The binder covers a surface where a helix carrying tyrosine and glutamate lies beside a loop rich in aromatic residues and a second, charged loop. This surface belongs to a JAB1/MPN/MOV34 metalloenzyme domain-containing protein from an Acidobacteriota bacterium. Every structure and binding outcome described here is computed, not measured.

Target sequence, possibly one domain of the protein: MSSEISTEVTRSQVELAQPILDAIRRHGSEAYPHECCGALIGLGDRVIESLALSNTTEEGPRRRFLIHPEDYQAAEARAAATECELMGFYHSHPDHPALPSRYDLEHAWPFFAYIILSVRKGNPAELTAWRMLDDRSAFGAVELIGDALGHRGR

Starting minibinder, 88 residues: MSDLKELYREFLRYASEYESSPSKNVEKFIEKVKKLAAEAVAEGLLSKEAIEEILEKLEKYYKEPGSKEEMEIFIIFKHILKEVYKEQ

Computed backbone of the complex, before any changes:
């Protein structure tokens, strides 16, 4: 386990309705064996829309994602157009656990939620949520809630 | 701080200081920006209309960020100002 993960329990949560969960899982499966990524758009704790983004990392998109300024701007514009807010991002880990890496921490922005989907041999698996601690020392766990996740299950 | 133009310049001065800092202490930068915003509220400089004007200027200034630090700075400014906006 990496030093990029804090055992500190955060009080924040992210709600994913079933259509949003399905869209993220489908995107991960379709992109396999490459990483996928996208934006999370909504209000408060509730994700209302997922917006697929291009994975443009030059160092092997299979293991990394990078949010380019153009992708951030597009996500912000979409959020504004639908009277929502950009809440964060998601990406997939093909054939790896849904745990944030050092690379993820170094490229994270403050305030945003980061959802990670593990995709095992093309099949969506674990889904986790994280938020960078204010001092950038680690990610803290964020609770994922929604119908498909059970009441408070993961 | 006597007017909105000076406040805007102070935001940019803090951004420049952060960009040139070897440590890039994001928590300290956030705290300084929050404090500047709170002082501006106390002085009556940050009405909803003033916040909208500052956000518009920042969006233009950071339209094409040249580094991940510039993108991070804009994200921080936007977040803090939107929180103040909700409180008005």
């Amino acid at each position: 386990m990496s030093s990029e993960i804090s055992t500190e329990v955060t009080r924040s949560q992210v709600e994913l309705a079933q259509p949003i969960l399905d869209a993220i899982r489908r995107h991960g499966s379709e992109a396999y064996p490459h990483e996928c990524c996208g934006a999370l758009i909504g209000l408060g704790d509730r994700v209302i829309e997922s917006l697929a983004l291009s994975n443009t990392t030059e160092e092997g998109p299979r293991r990394r994602f990078l949010i380019h300024p153009e992708d951030y701007q597009a996500a912000e514009a979409r959020a504004a157009a639908t009277e929502c807010e950009l809440m964060g991002f998601y990406h997939s880990h093909p054939d790896h656990p849904a745990l944030p890496s050092r690379y993820d921490l170094e490229h994270a922005w403050p305030f945003f939620a980061y959802i990670i989907l593990s995709v095992r041999k093309g099949n969506p698996a674990e889904l986790t949520a994280w938020r960078m601690l204010d001092d950038r020392s680690a990610f803290g766990a964020v609770e994922l809630i929604g119908d498909a996740l059970g009441h408070r299950g993961r | 701080m006597s007017d909105l133009k000076e406040l805007y310049r102070e935001f940019l001065r803090y951004a420049s200081e952060y960009e040139s800092s070897p440590s890039k202490n994001v928590e300290k930068f956030i705290e300084k920006v929050k404090k500047l915003a709170a002082e501006a509220v106390a002085e009556g400089l940050l009405s909803k209309e003033a916040i909208e004007e500052i956000l518009e200027k920042l969006e233009k200034y950071y339209k094409e960020p040249g580094s991940k630090e510039e993108m991070e700075i804009f994200i921080i400014f936007k977040h803090i100002l939107k929180e103040v906006y909700k409180e008005q």

The binder's fourth helix makes most of the contacts, while its second helix reaches target F111, D134 and D135. Each candidate is built on and compared with the working design, the best so far, which is initially the starting sequence.

I75A: a far worse predicted binder. Binder I75, in the fourth helix, rests against target Y72, W109 and F112. With alanine, the binder cannot be placed reliably, probably because a methyl group is too small to fill the space between these rings.

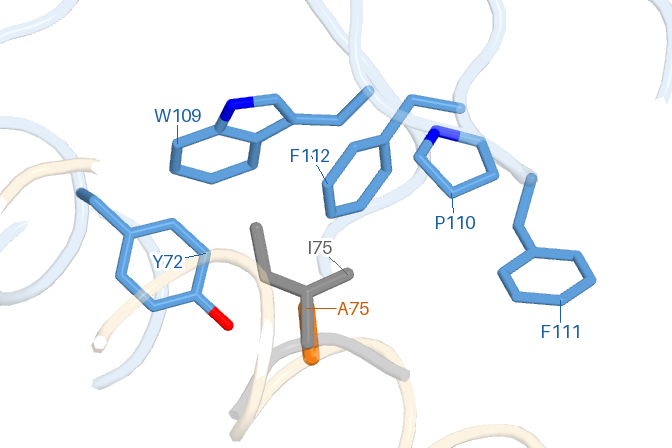
I75A, with the old side chain gray, the new one orange, and target Y72, W109 and F112 blue. These views use one predicted model apiece and draw its polar contacts as dashes; the text counts only contacts that most of the models share.

The E72L variant is expected to bind much less strongly. Binder E72 lies against target W109 and P110 and forms a salt bridge with R136. Leucine cannot make that charge pair, which may be why no dependable complex emerges.

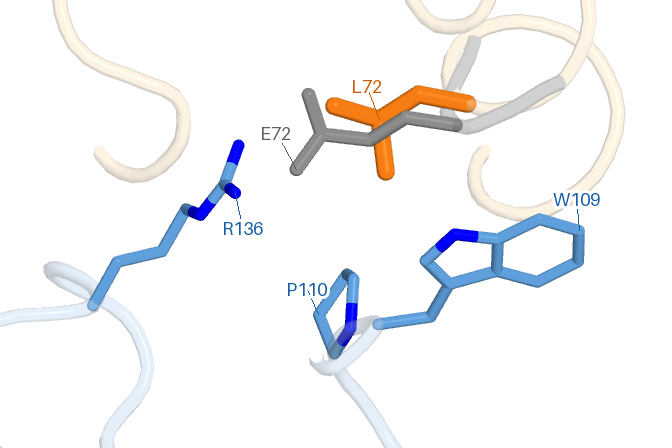
E72L beside target W109, P110 and R136.

The E27W/I75M/K78E variant is predicted to bind the target far worse, and its placement is uncertain. Binder K78 pairs with target E76, so glutamate would substitute repulsion for attraction. The other swaps put bulk beside target D134 and D135 and a more flexible chain among the aromatic rings, so the blame cannot be assigned.

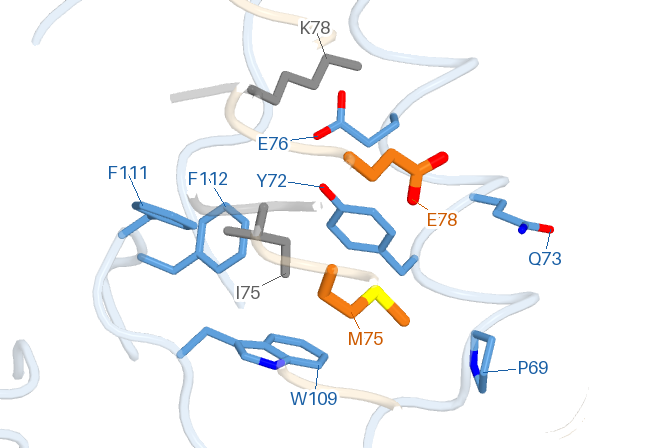
I75M/K78E near target Y72, E76, W109 and F112.

Here K68I/E72F is examined. Predicted binding is greatly diminished, with no clear docking arrangement. In the working design, K68 hydrogen-bonds to the backbone of target E106, and E72 pairs with target R136. Neither hydrophobic replacement can supply those polar links.

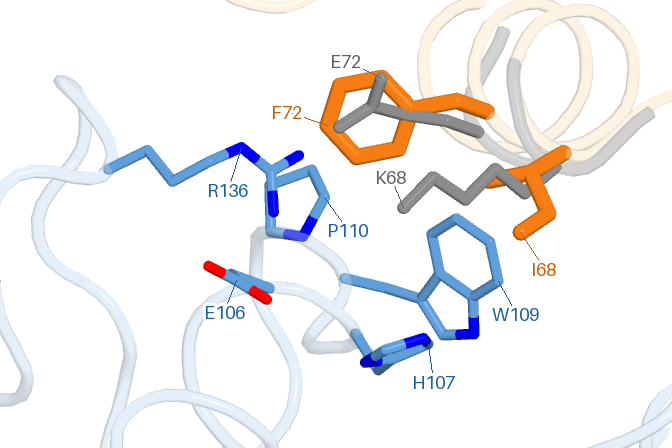
K68I/E72F laid onto the earlier pose, with target E106, W109 and R136.

E27Y/E72V: a much worse predicted binder, without a trustworthy pose. Tyrosine removes a negative charge close to target D135, but valine gives up the bridge to target R136. Given E72L, the second swap is the likelier cause.

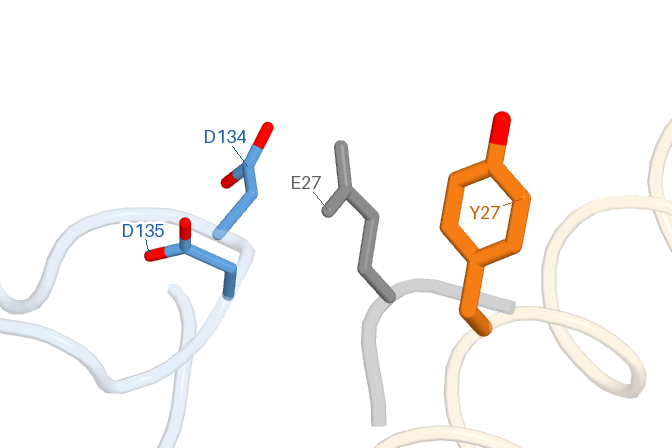
E27Y laid onto the earlier pose, beside target D134 and D135.

The E27R/I30L/M71Q variant is predicted to bind far less strongly, and its contacts are unresolved. Binder M71 lies against target P69, Y72 and W109, where polar glutamine may fit poorly. The swaps in the second helix, facing the target's aspartates and F111, could also contribute.

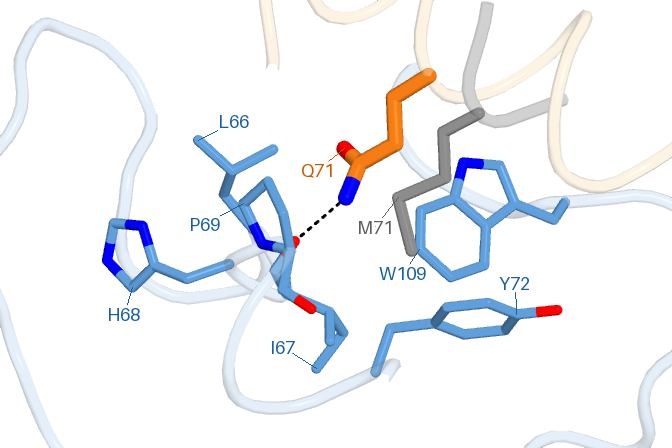
M71Q among target P69, Y72 and W109.

The P65Y variant is expected to bind the target worse. Binder P65, in the loop before the fourth helix, touches target P69, whereas tyrosine finds no lasting partner. New contacts from binder K63 to target Q73 and binder K68 to target H107 apparently do not compensate.

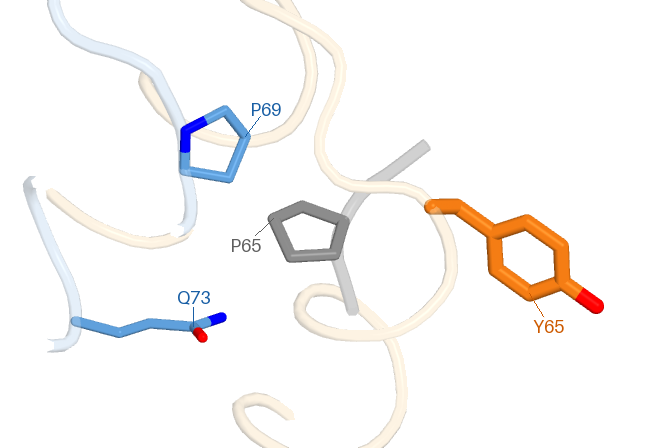
P65Y near target P69 and Q73.

Here P65R/I75E/I76V is examined. Computed binding is sharply diminished, and the complex is poorly defined. Glutamate would bring charge among the target's aromatic rings, a plausible cause given the sensitivity of binder position 75. The other swaps remove the proline beside target P69 and shorten the side chain against P110 and F111.

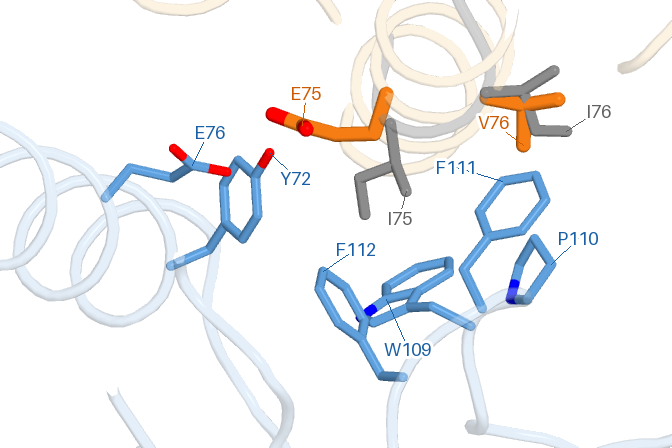
I75E/I76V laid onto the earlier pose, with target Y72, W109, P110 and F111.

I30W/Y62N: a far worse modelled binder, with no settled placement. Binder I30 meets target F111, while binder Y62, in the third helix, only grazes target Q73. Tryptophan may crowd its site, or losing tyrosine may unsettle the binder's fold.

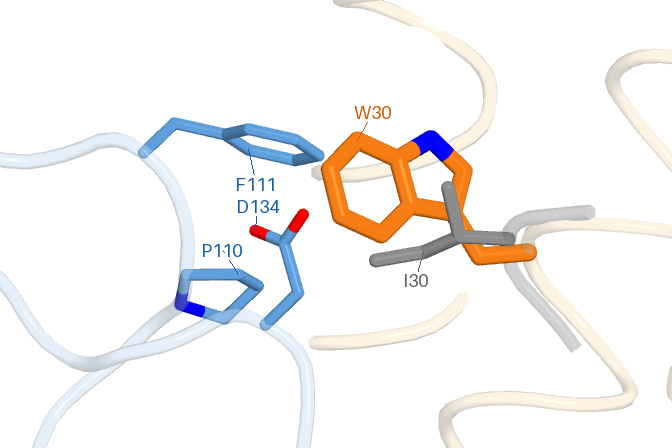
I30W laid onto the earlier pose, near target P110, F111 and D134.

The E27K/K68N variant is predicted to bind more strongly. Binder N68 keeps the hydrogen bond to the target's E106 backbone, nestles against H107 and W109, and hydrogen-bonds to W109. Binder K27 only brushes target D134, but the like-charge encounter with D135 is gone. Either swap could explain the gain, and both enter the working design.

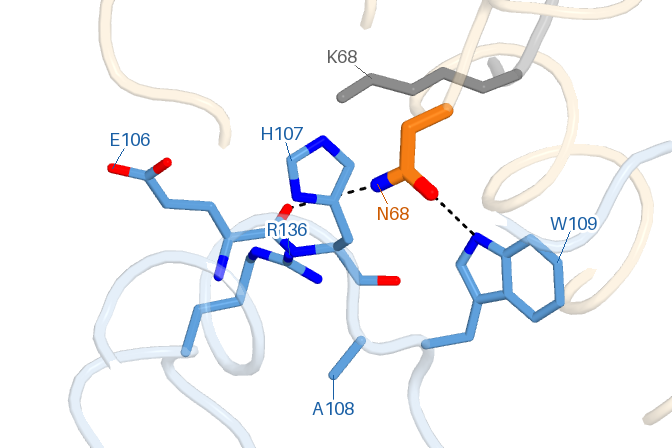
K68N beside target E106, H107 and W109.

The N68Y/I76M variant is predicted to bind the target much worse. Binder Y68 trades the asparagine's hydrogen bonds for contact with target L66, and binder M76 keeps target F111 but loses P110. The binder shifts, bringing its E59 near the like-charged target E76. Tyrosine may be too large for the asparagine's niche, though its effect is not isolated.

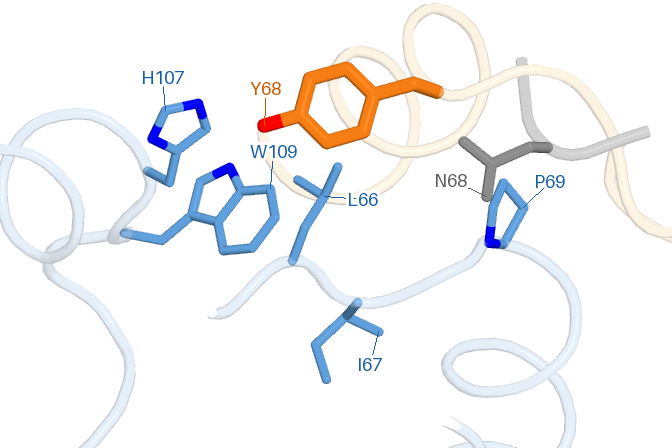
N68Y near target L66, H107 and W109, with the old binder laid onto the new pose.

Here K57E is examined. Predicted binding is greatly diminished by it. Neither residue at this third-helix position makes steady contact with the target, yet the pose moves, separating binder I30, E72 and K82 from target F111, P110 and E76, respectively. Local contacts do not explain why.

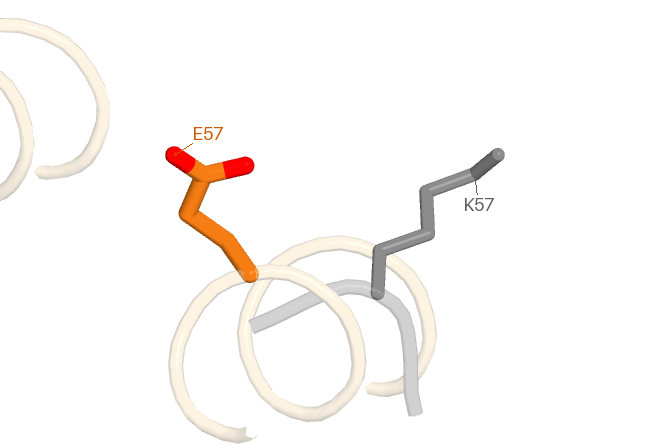
K57E, with the old binder laid onto the new pose and no target residue close enough to draw.

E64I/E72D/I75N: a far worse computed binder that cannot be positioned with confidence. Binder E64, in the loop, has no regular target partner. Aspartate keeps the charge at position 72 but may fall short of target R136, while asparagine at 75 offers a polar group to aromatic surroundings.

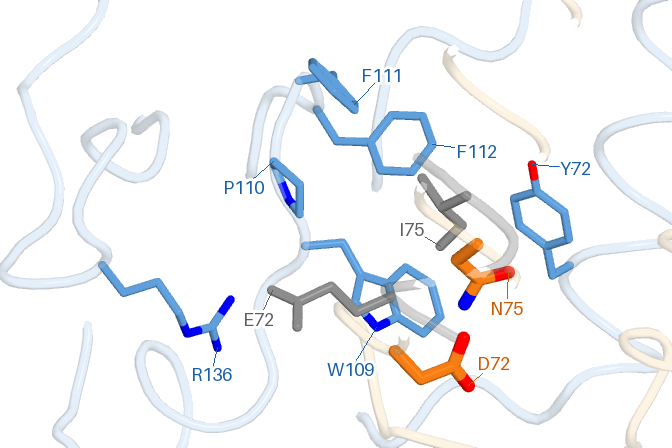
E72D/I75N laid onto the earlier pose, with target Y72, W109, F112 and R136.

The G66E variant is expected to bind about as strongly. The binder's loop glycine has no steady target contact, and glutamate only skims target R64 and F65. In a shifted pose, binder E17 pairs with target R136 and binder M71 meets target F65, while binder I30 and E72 leave target F111 and W109. Gains and losses may cancel, and the swap is not kept.

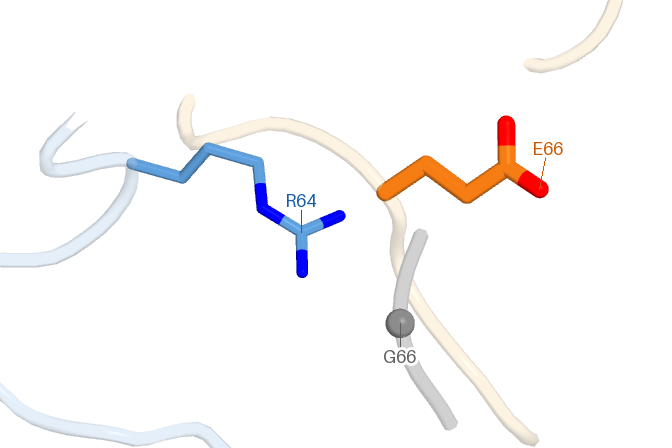
G66E near target R64, with the old binder laid onto the new pose.

The V26L/E59A/M71I variant is predicted to bind the target far better. Binder I71 touches target P69, Y72 and W109 just as methionine does, but its stiffer, branched side chain may fit more snugly. Position 26 exchanges contact with target R136 for D134, which binder I30 now also reaches. E59A removes a glancing contact with target Q73 and a charge that might repel E76. All three swaps are carried forward, with their separate contributions unknown.

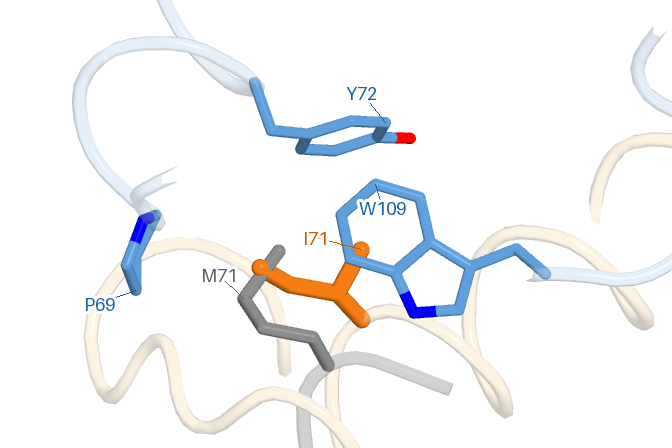
M71I against target P69, Y72 and W109.

Here L26V/N68Y/I71M is examined. Modelled binding is strongly diminished. Binder positions 26 and 71 revert to their earlier residues and contacts, while tyrosine at 68 meets target F65 and loses the backbone hydrogen bond with W109. Tyrosine again accompanies a large loss, but the reversions could also account for it.

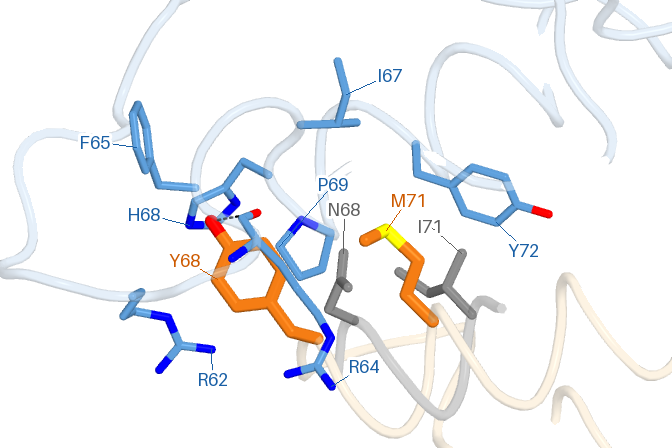
N68Y/I71M near target F65, P69 and Y72.

P65A: a better predicted binder. In the working design, P65 no longer contacts the target steadily, and alanine only lightly touches target P69. A backbone hydrogen bond between binder K63 and target Q73 disappears, so the contacts do not explain the gain. Removing proline may let the loop relax, and the swap is kept.

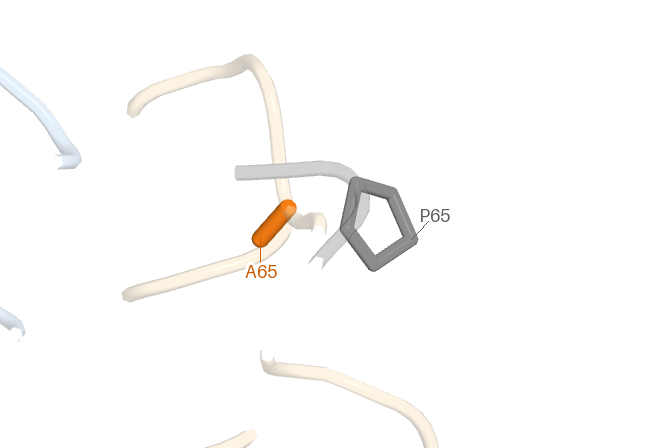
P65A, with no target residue close enough to draw.

The best design overall carries V26L/E27K/E59A/P65A/K68N/M71I. It has a confidently modelled interface and is predicted to bind far better than the start.

Final sequence: MSDLKELYREFLRYASEYESSPSKNLKKFIEKVKKLAAEAVAEGLLSKEAIEEILEKLAKYYKEAGSNEEIEIFIIFKHILKEVYKEQ

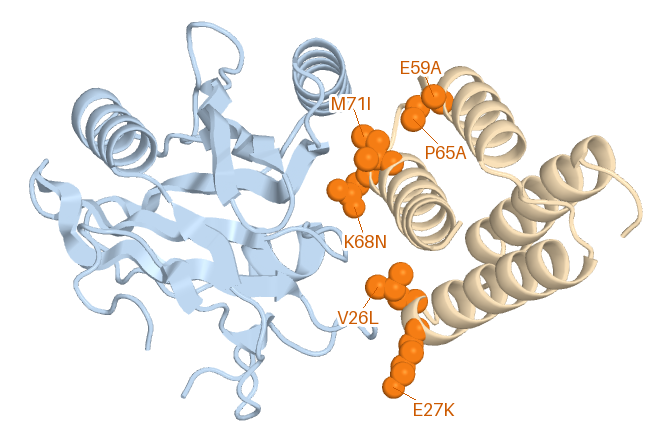
The final complex, with the target pale blue, the binder pale orange and the side chains that differ from the start as orange spheres.

Against this target, the predictions favor a hydrophobic face on the binder's fourth helix, where I71, F74, I75 and I76 cover target P69, Y72 and the loop from W109 to F112. Single swaps give the clearest support for a substantial hydrophobic side chain at binder position 75, where only isoleucine fares well among those tried, and for glutamate at 72, opposite target R136. Binder H79 also meets target F111, and binder K78 and K82 complement target E76 and E85.

Combined swaps support, less directly, a compact hydrogen-bonding asparagine at binder position 68, isoleucine at 71, alanine at 59, and leucine and lysine at 26 and 27 facing the target's aspartates. At loop position 65, alanine is favored over proline, and tyrosine is disfavored in the starting design. The predictions argue against small or polar residues in the hydrophobic face, hydrophobic replacements at 72, tyrosine at 68, and glutamate at 57, even though that position has no steady contact with the target.